Editing a minibinder against a Rhodotorula DUF1857-domain-containing protein

Target, the Rhodotorula DUF1857-domain-containing protein: MPAFAATRPVNPPGSSPSLTADQLWAGLGIKARNPQQFVPAITACRVVEETEDKVTRIVRFNDGPEIKEEVHFFPPTIAYFEMSPPSPAPPIRITNLVSYGPPPSHDLLLTFSFAPKLPHLADDEARKLSPEELNDKVGEGVEKAIEVIRDMAREGKL

Starting minibinder: MSETREKVLEELAEISERAIAEVLSQSKGSDESPAEKKARAREMFEAAVEKKSERFRAEMSDDDFDDLLDEFKDYADFAFVMFKAFEDYF

Backbone model:
């Protein structure tokens, strides 16, 4: 069963506007509370508890069951999600991680990770995919989130 | 007791996941609606479970197995929407 993570540059060449780390982090906070814009399969979300460093939400994926998620914030770089799917699926732990590439550019990077497995694949199907194929699929989700946040910045919402 | 229940749940999950993966693979690019695909996956799941039903009921009892199947509906629905979401990226 593959745990997996994919990383994408936040500000690749030609992107506009450039996102700051503060804007990216603010966008991830919006994703935690209103994920529908970021994840098309999520069709409903309600926050049932909120503190400074934690959001508990109930989400629905299309016509599927309601799923409880706890989001733990470790500002300014780590949002940690724990999804509680129906038994017998184990809790799925997802990290949205802000990091930086090597000098001299120190490019701003966003990583999503999934453990103990990607919830999107049967185990047999996951074993058939190369690391490159997994990176393409998971990385599309990272890129989508970045572009949603870039749109928010363009609109002056961050 | 909880170990037997857990093992049967894992078998049901494997049967369900295989049925969903088969339906989604067979219908790739078709005009079939998500609801139609879900119904076909449910039919395949039920047929496969029926073939093993005598064993499951012997391991757990009729009442306990029926209760487990009722609880399993949420997992089956979850697995379908997750795998369908992944298919939509292809």
């Amino acid at each position: 069963m593959p745990a997996f993570a994919a990383t994408r540059p936040v500000n690749p060449p030609g992107s506009s506007p450039s996102l700051t780390a503060d804007q990216l982090w603010a966008g991830l906070g919006i994703k935690a509370r209103n994920p529908q814009q970021f994840v098309p399969a999520i069709t409903a979300c309600r926050v049932v508890e909120e503190t400074e460093d934690k959001v508990t939400r109930i989400v629905r994926f299309n016509d599927g069951p309601e799923i409880k998620e706890e989001v733990h914030f470790f500002p300014p770089t780590i949002a940690y999600f724990e999804m509680s799917p129906p038994s017998p699926a184990p809790p799925i732990r997802i990290t949205n991680l802000v990091s930086y590439g090597p000098p001299p550019s120190h490019d701003l990077l966003l990583t999503f990770s999934f453990a103990p497995k990607l919830p999107h694949l049967a185990d047999d199907e996951a074993r058939k995919l190369s690391p490159e194929e997994l990176n393409d699929k998971v990385g599309e989700g990272v890129e989508k989130a970045i572009e949603v946040i870039r749109d928010m910045a363009r609109e002056g919402k961050l | 007791m909880s170990e037997t229940r857990e093992k049967v749940l894992e078998e049901l999950a494997e049967i369900s996941e295989r049925a969903i993966a088969e339906v989604l693979s067979q219908s790739k690019g078709s005009d079939e609606s998500p609801a139609e695909k879900k119904a076909r996956a449910r039919e395949m799941f039920e047929a496969a479970v029926e073939k093993k039903s005598e064993r499951f009921r012997a391991e757990m009892s009729d009442d306990d197995f029926d209760d487990l199947l009722d609880e399993f509906k949420d997992y089956a629905d979850f697995a379908f929407v997750m795998f369908k979401a992944f298919e939509d990226y292809f």

All structures and changes in binding described here were predicted by computation, and none was measured.

Round 1. L9M/F72S/F90V was predicted to strengthen binding, and this variant became the best design so far. In the binder's first helix, M9 lay against target P88 as leucine had. S72, in the third helix, gave up a marginal contact with that proline, while V90, at the binder's tip, took over the packing against target K137. The contacts changed too little to explain the gain or credit any one edit.

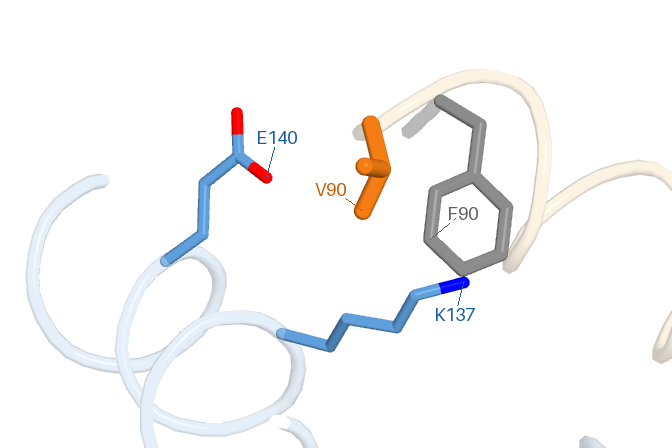
F90V beside target K137 and E140, with the old side chain in gray, the new one in orange and target residues in blue. Each close-up shows one of several predicted models, with close polar atoms joined by dashes; the description keeps to bonds found in a majority of the models.

Round 2. With M82Y, the modelled interface deteriorated, so methionine stayed. In the third helix, M82 had packed against target F61, P119 and H120. Tyrosine traded H120 for target M83 and I92, the binder shifted, and its F83 lost target L121. A flexible methionine probably fitted this largely nonpolar site better than a bulky, rigid ring.

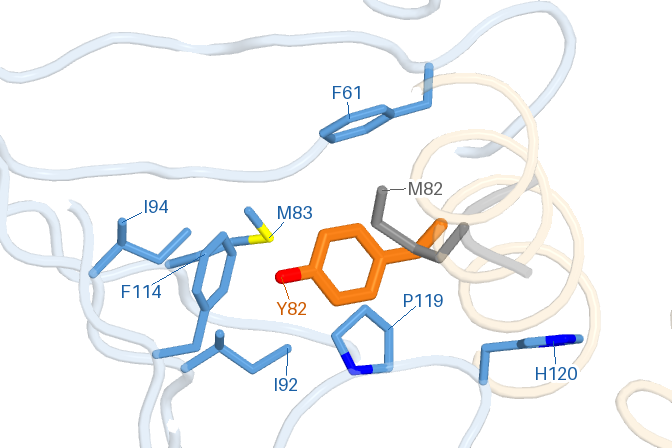
M82Y among target residues including F61, M83, I92, P119 and H120.

Round 3. K84L left predicted binding essentially unchanged and was not kept. Neither lysine nor leucine at this third-helix position made steady contact with the target, so the added hydrophobic surface apparently had nothing to bury itself against.

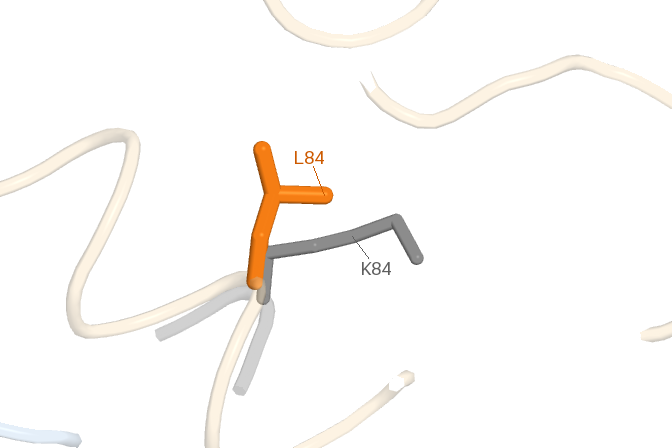
K84L, with no target residue close enough to be drawn.

Round 4. D74M/F86V/V90K made the modelled interaction much weaker and was discarded. Binder M74 added target P65 to the existing contact with P86. However, F86, near the end of the third helix, had spanned target H120, L121 and K137, and the smaller valine reached only H120. K90 also brought a positive charge close to target K137. Lost packing and repulsion could both have contributed.

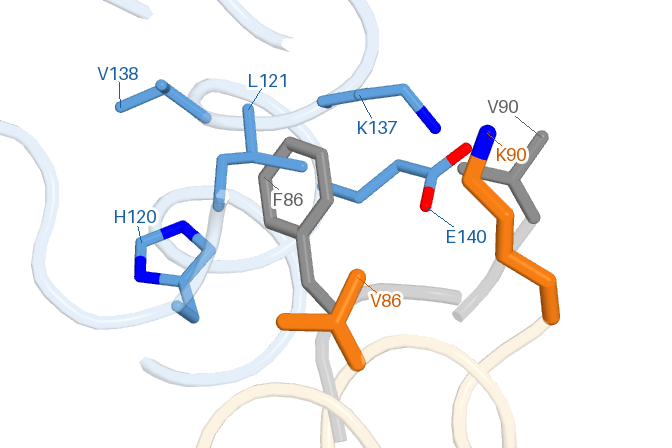
F86V/V90K near target H120, L121, K137, V138 and E140.

Round 5. Predicted binding improved with Y89P, which was carried forward. In the binder's terminal loop, tyrosine had only grazed target V39 and E140. Proline settled against the target helix at E140 and K144, and binder F86 gained a backbone hydrogen bond to target K137. Proline restricts the backbone, so it may have held the tail in a shape suited to this helix.

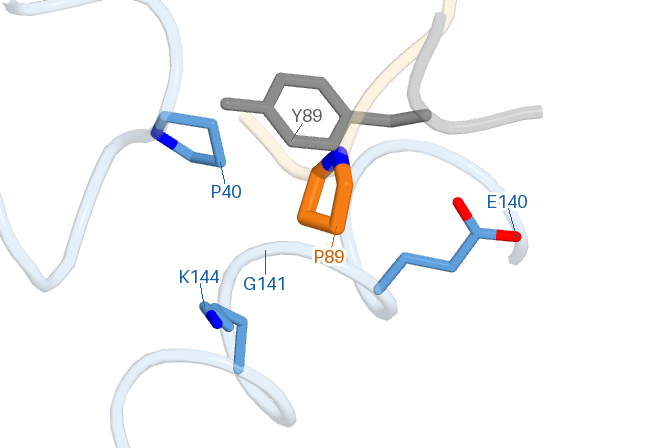
Y89P near target P40, E140, G141 and K144, with the old binder laid onto the new pose.

Round 6. M9L/D77W/M82Q was predicted to weaken binding greatly and was dropped. Binder L9 still touched target P88. W77, in the third helix, covered target D63, G64 and P65, which aspartate had at most brushed, and hydrogen-bonded to the D63 backbone. Yet Q82 kept only target F61, losing P119 and H120, and the binder's P89 and V90 lost their contacts. A polar amide at the nonpolar site around position 82 was a plausible cause, though it was not tested alone.

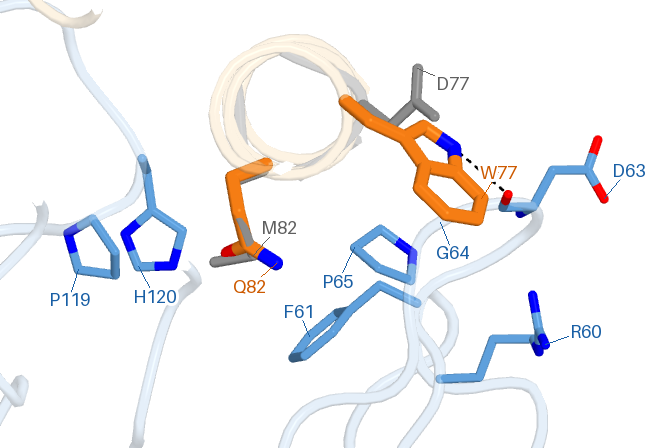
M82Q/D77W near target residues including F61, D63, G64, P65, P119 and H120.

Round 7. The modelled interface deteriorated under M9Q/F78Y/V81A, and the best design so far stood. Binder Q9 added target S87 to its P88 contact. A81 gave up target G64 but kept F61 and formed a backbone hydrogen bond to N62. Y78 met the same target residues as phenylalanine: P65, I67, M83, P85 and P86. Its hydroxyl may have been unwelcome in that hydrophobic patch. Farther along the binder, P89 also came away from target E140 and K144.

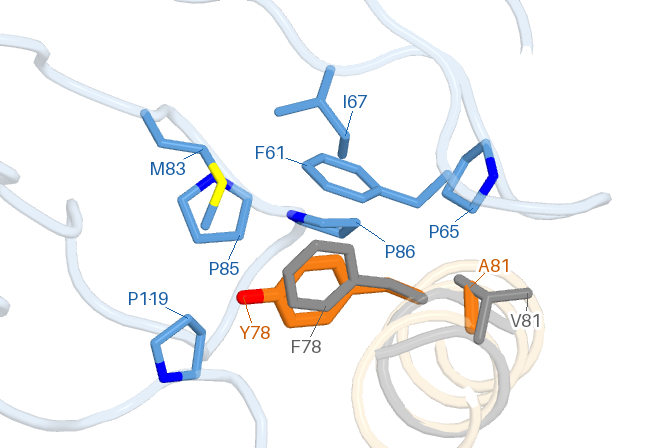
F78Y/V81A against target F61, P65, I67, M83, P85, P86 and P119.

Round 8. D74E/A76F/V81A made the modelled interaction stronger and became the best design so far. All of these edits lay in the third helix. The longer E74 reached target P65 as well as P86, while position 76 had no steady contact before or after. A81 again touched target F61 and made the backbone hydrogen bond to N62, perhaps because a small side chain let the helix approach closely. Binder P89 also gained target P40. No single edit could be credited.

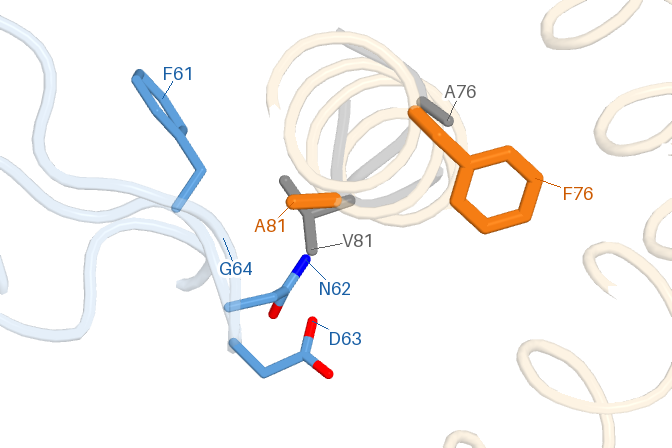
V81A/A76F, shown with target F61, N62, D63 and G64.

Round 9. Predicted binding was reduced by E71M/F86R/V90F, so it was set aside. Binder M71 came only marginally into contact with target S87. R86 kept target L121 and formed a salt bridge with E125, but gave up H120 and K137. F90 extended beyond target H120 to L118, K137 and V138, while binder D88 lost its backbone hydrogen bond to K137. The new contacts seemingly did not make up for the ring removed from position 86.

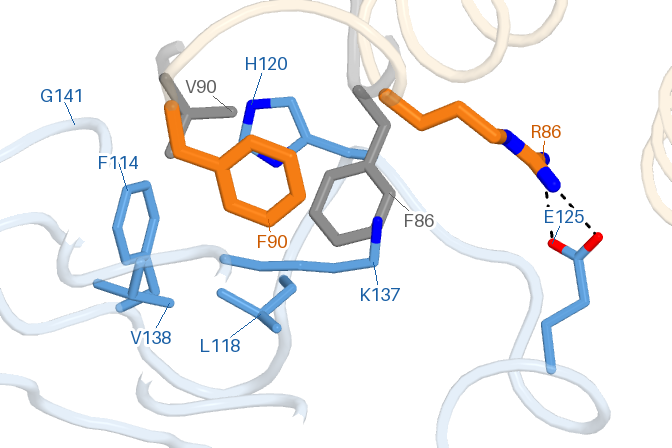
V90F/F86R among target residues including L118, H120, E125, K137 and V138.

Round 10. V90F alone was predicted to weaken binding, and valine was retained. The binder's last residue moved from target H120 to K137 and G141. Its neighbours D88 and P89 both lost target P40, and P89 also lost E140. The large ring probably displaced a tail that sat better with a compact residue at its end.

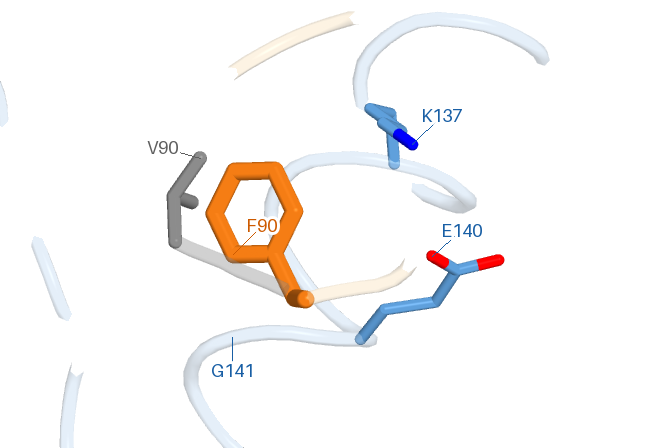
V90F near target K137, E140 and G141, with the old binder laid onto the new pose.

Round 11. With D88E, the modelled interaction stayed about as strong, and the edit was not adopted. In the terminal loop, glutamate packed against target P40 as aspartate had, but the backbone hydrogen bond to K137 disappeared. So did a salt bridge between binder R18 and target D124, and P89's contact with target E140. None of these seemed essential.

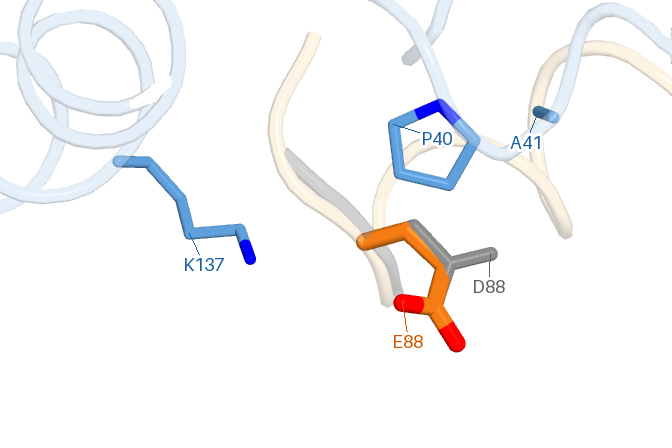
D88E beside target P40, A41 and K137.

Round 12. The modelled interface deteriorated sharply with E71M/K84L/V90F, which was discarded. Binder M71 found no steady partner, and L84, like the lysine before it, only skimmed target N62. F90 left target H120 without settling elsewhere, while binder D88 and P89 lost target P40 and D88 lost its hydrogen bond to K137. This echoed the disturbed tail of round 10, though the contacts did not clearly explain the larger drop.

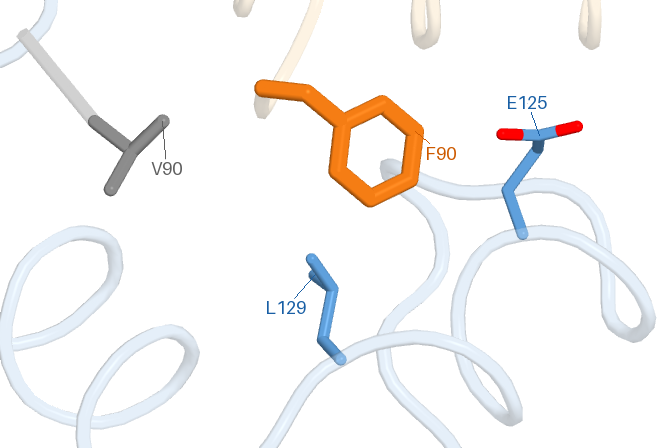
V90F with target E125 and L129, the old binder laid onto the new pose.

Round 13. M1L/E74P/F86R reduced predicted binding and was not carried forward. The binder's first residue stayed clear of the target. P74 kept target P86 but lost P65, and a proline may also have strained the helix. R86 again paired with target E125, this time keeping H120, L121 and the backbone hydrogen bond to K137, but not the packing against K137. As in round 9, the salt bridge did not rescue the variant.

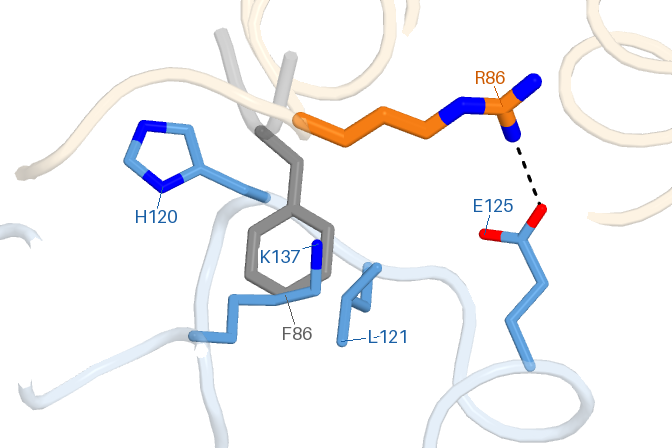
F86R near target H120, L121, E125 and K137.

Round 14. The modelled interaction became far weaker with M9E/F80Y/P89R, and the best design so far remained. Binder E9 kept target P88 and gained a hydrogen bond to S87, while position 80 stayed out of contact. Where P89 had rested on target P40, E140 and K144, arginine only brushed K137 and E140, and binder D88 and V90 lost their contacts too. This fitted the idea that proline organised the tail, though the other edits may have contributed.

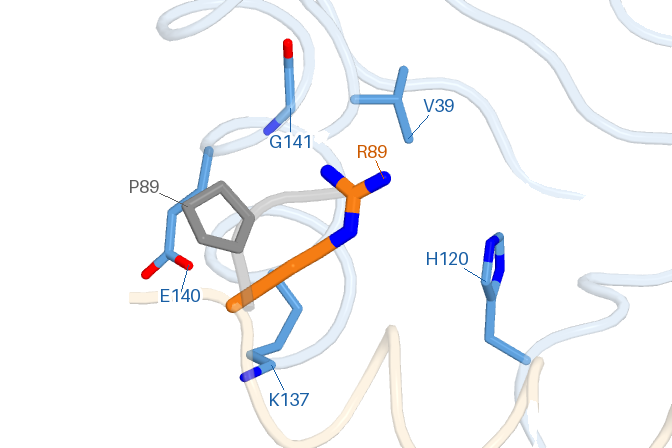
P89R near target V39, H120, K137, E140 and G141, with the old binder laid onto the new pose.

Round 15. F83L was predicted to weaken binding greatly, so phenylalanine stayed. From the third helix, binder F83 had covered the target loop at H120, L121 and A122. Leucine kept H120 and L121 but no longer reached A122. Hydrophobicity alone was apparently not enough, and the broad, flat ring probably mattered.

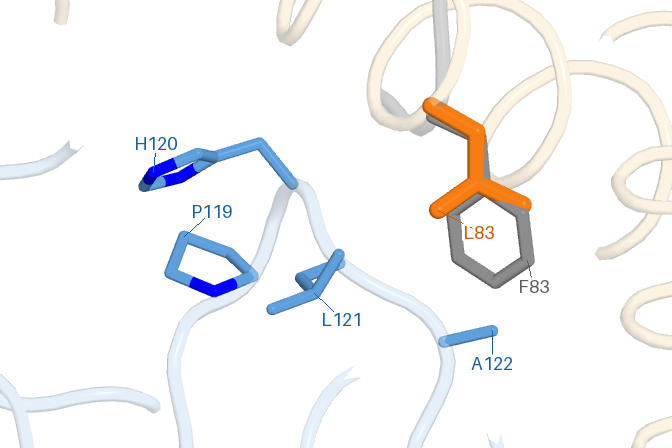
F83L against target P119, H120, L121 and A122.

Round 16. M9Q made no appreciable difference to predicted binding and was not kept. Glutamine lay against target P88 as methionine had, and the salt bridge from binder R18 to target D124 again lapsed without evident cost. With M9Q tolerated here and V81A part of the gain in round 8, F78Y became the likeliest cause of the decline in round 7.

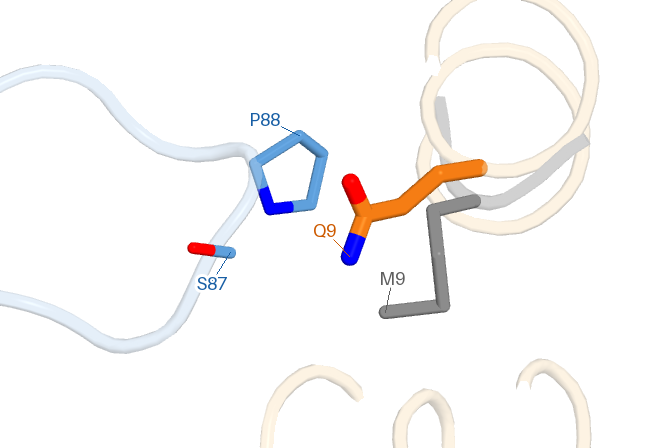
M9Q beside target S87 and P88.

The best design overall came from round 8 and carried L9M/F72S/D74E/A76F/V81A/Y89P/F90V. Its interface was modelled with confidence, and it was predicted to bind much more strongly than the starting design.

Final minibinder: MSETREKVMEELAEISERAIAEVLSQSKGSDESPAEKKARAREMFEAAVEKKSERFRAEMSDDDFDDLLDESKEYFDFAFAMFKAFEDPV

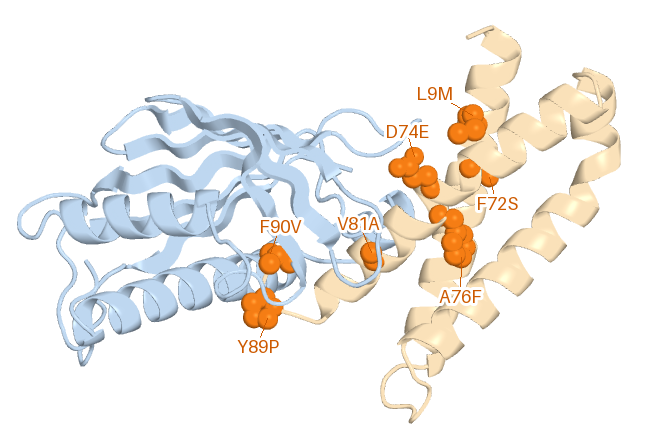
The final complex, with the target in pale blue, the binder in pale orange and the side chains that differ from the start as orange spheres.

Against this target, the predictions favored a hydrophobic face on the binder's third helix: F78 on the target patch around P65, I67 and M83; a flexible M82 between target F61, P119 and H120; and aromatic F83 and F86 over target H120 and L121. Beside these, the best design had a small A81 near target F61 and N62, and E74 on target P65 and P86. In the tail, the predictions favored P89 against target P40, E140 and K144, followed by a compact V90. Binder positions 9, 84 and 88 tolerated the single edits tried.

The predictions argued against tyrosine at binder position 82, leucine at 83 and phenylalanine at 90. Less certainly, because these edits came in combinations, they disfavored a hydroxyl at 78, glutamine at 82, valine or arginine at 86, arginine at 89 and a positive charge at 90 near target K137. Added salt bridges and hydrogen bonds did not compensate when the modelled packing was lost.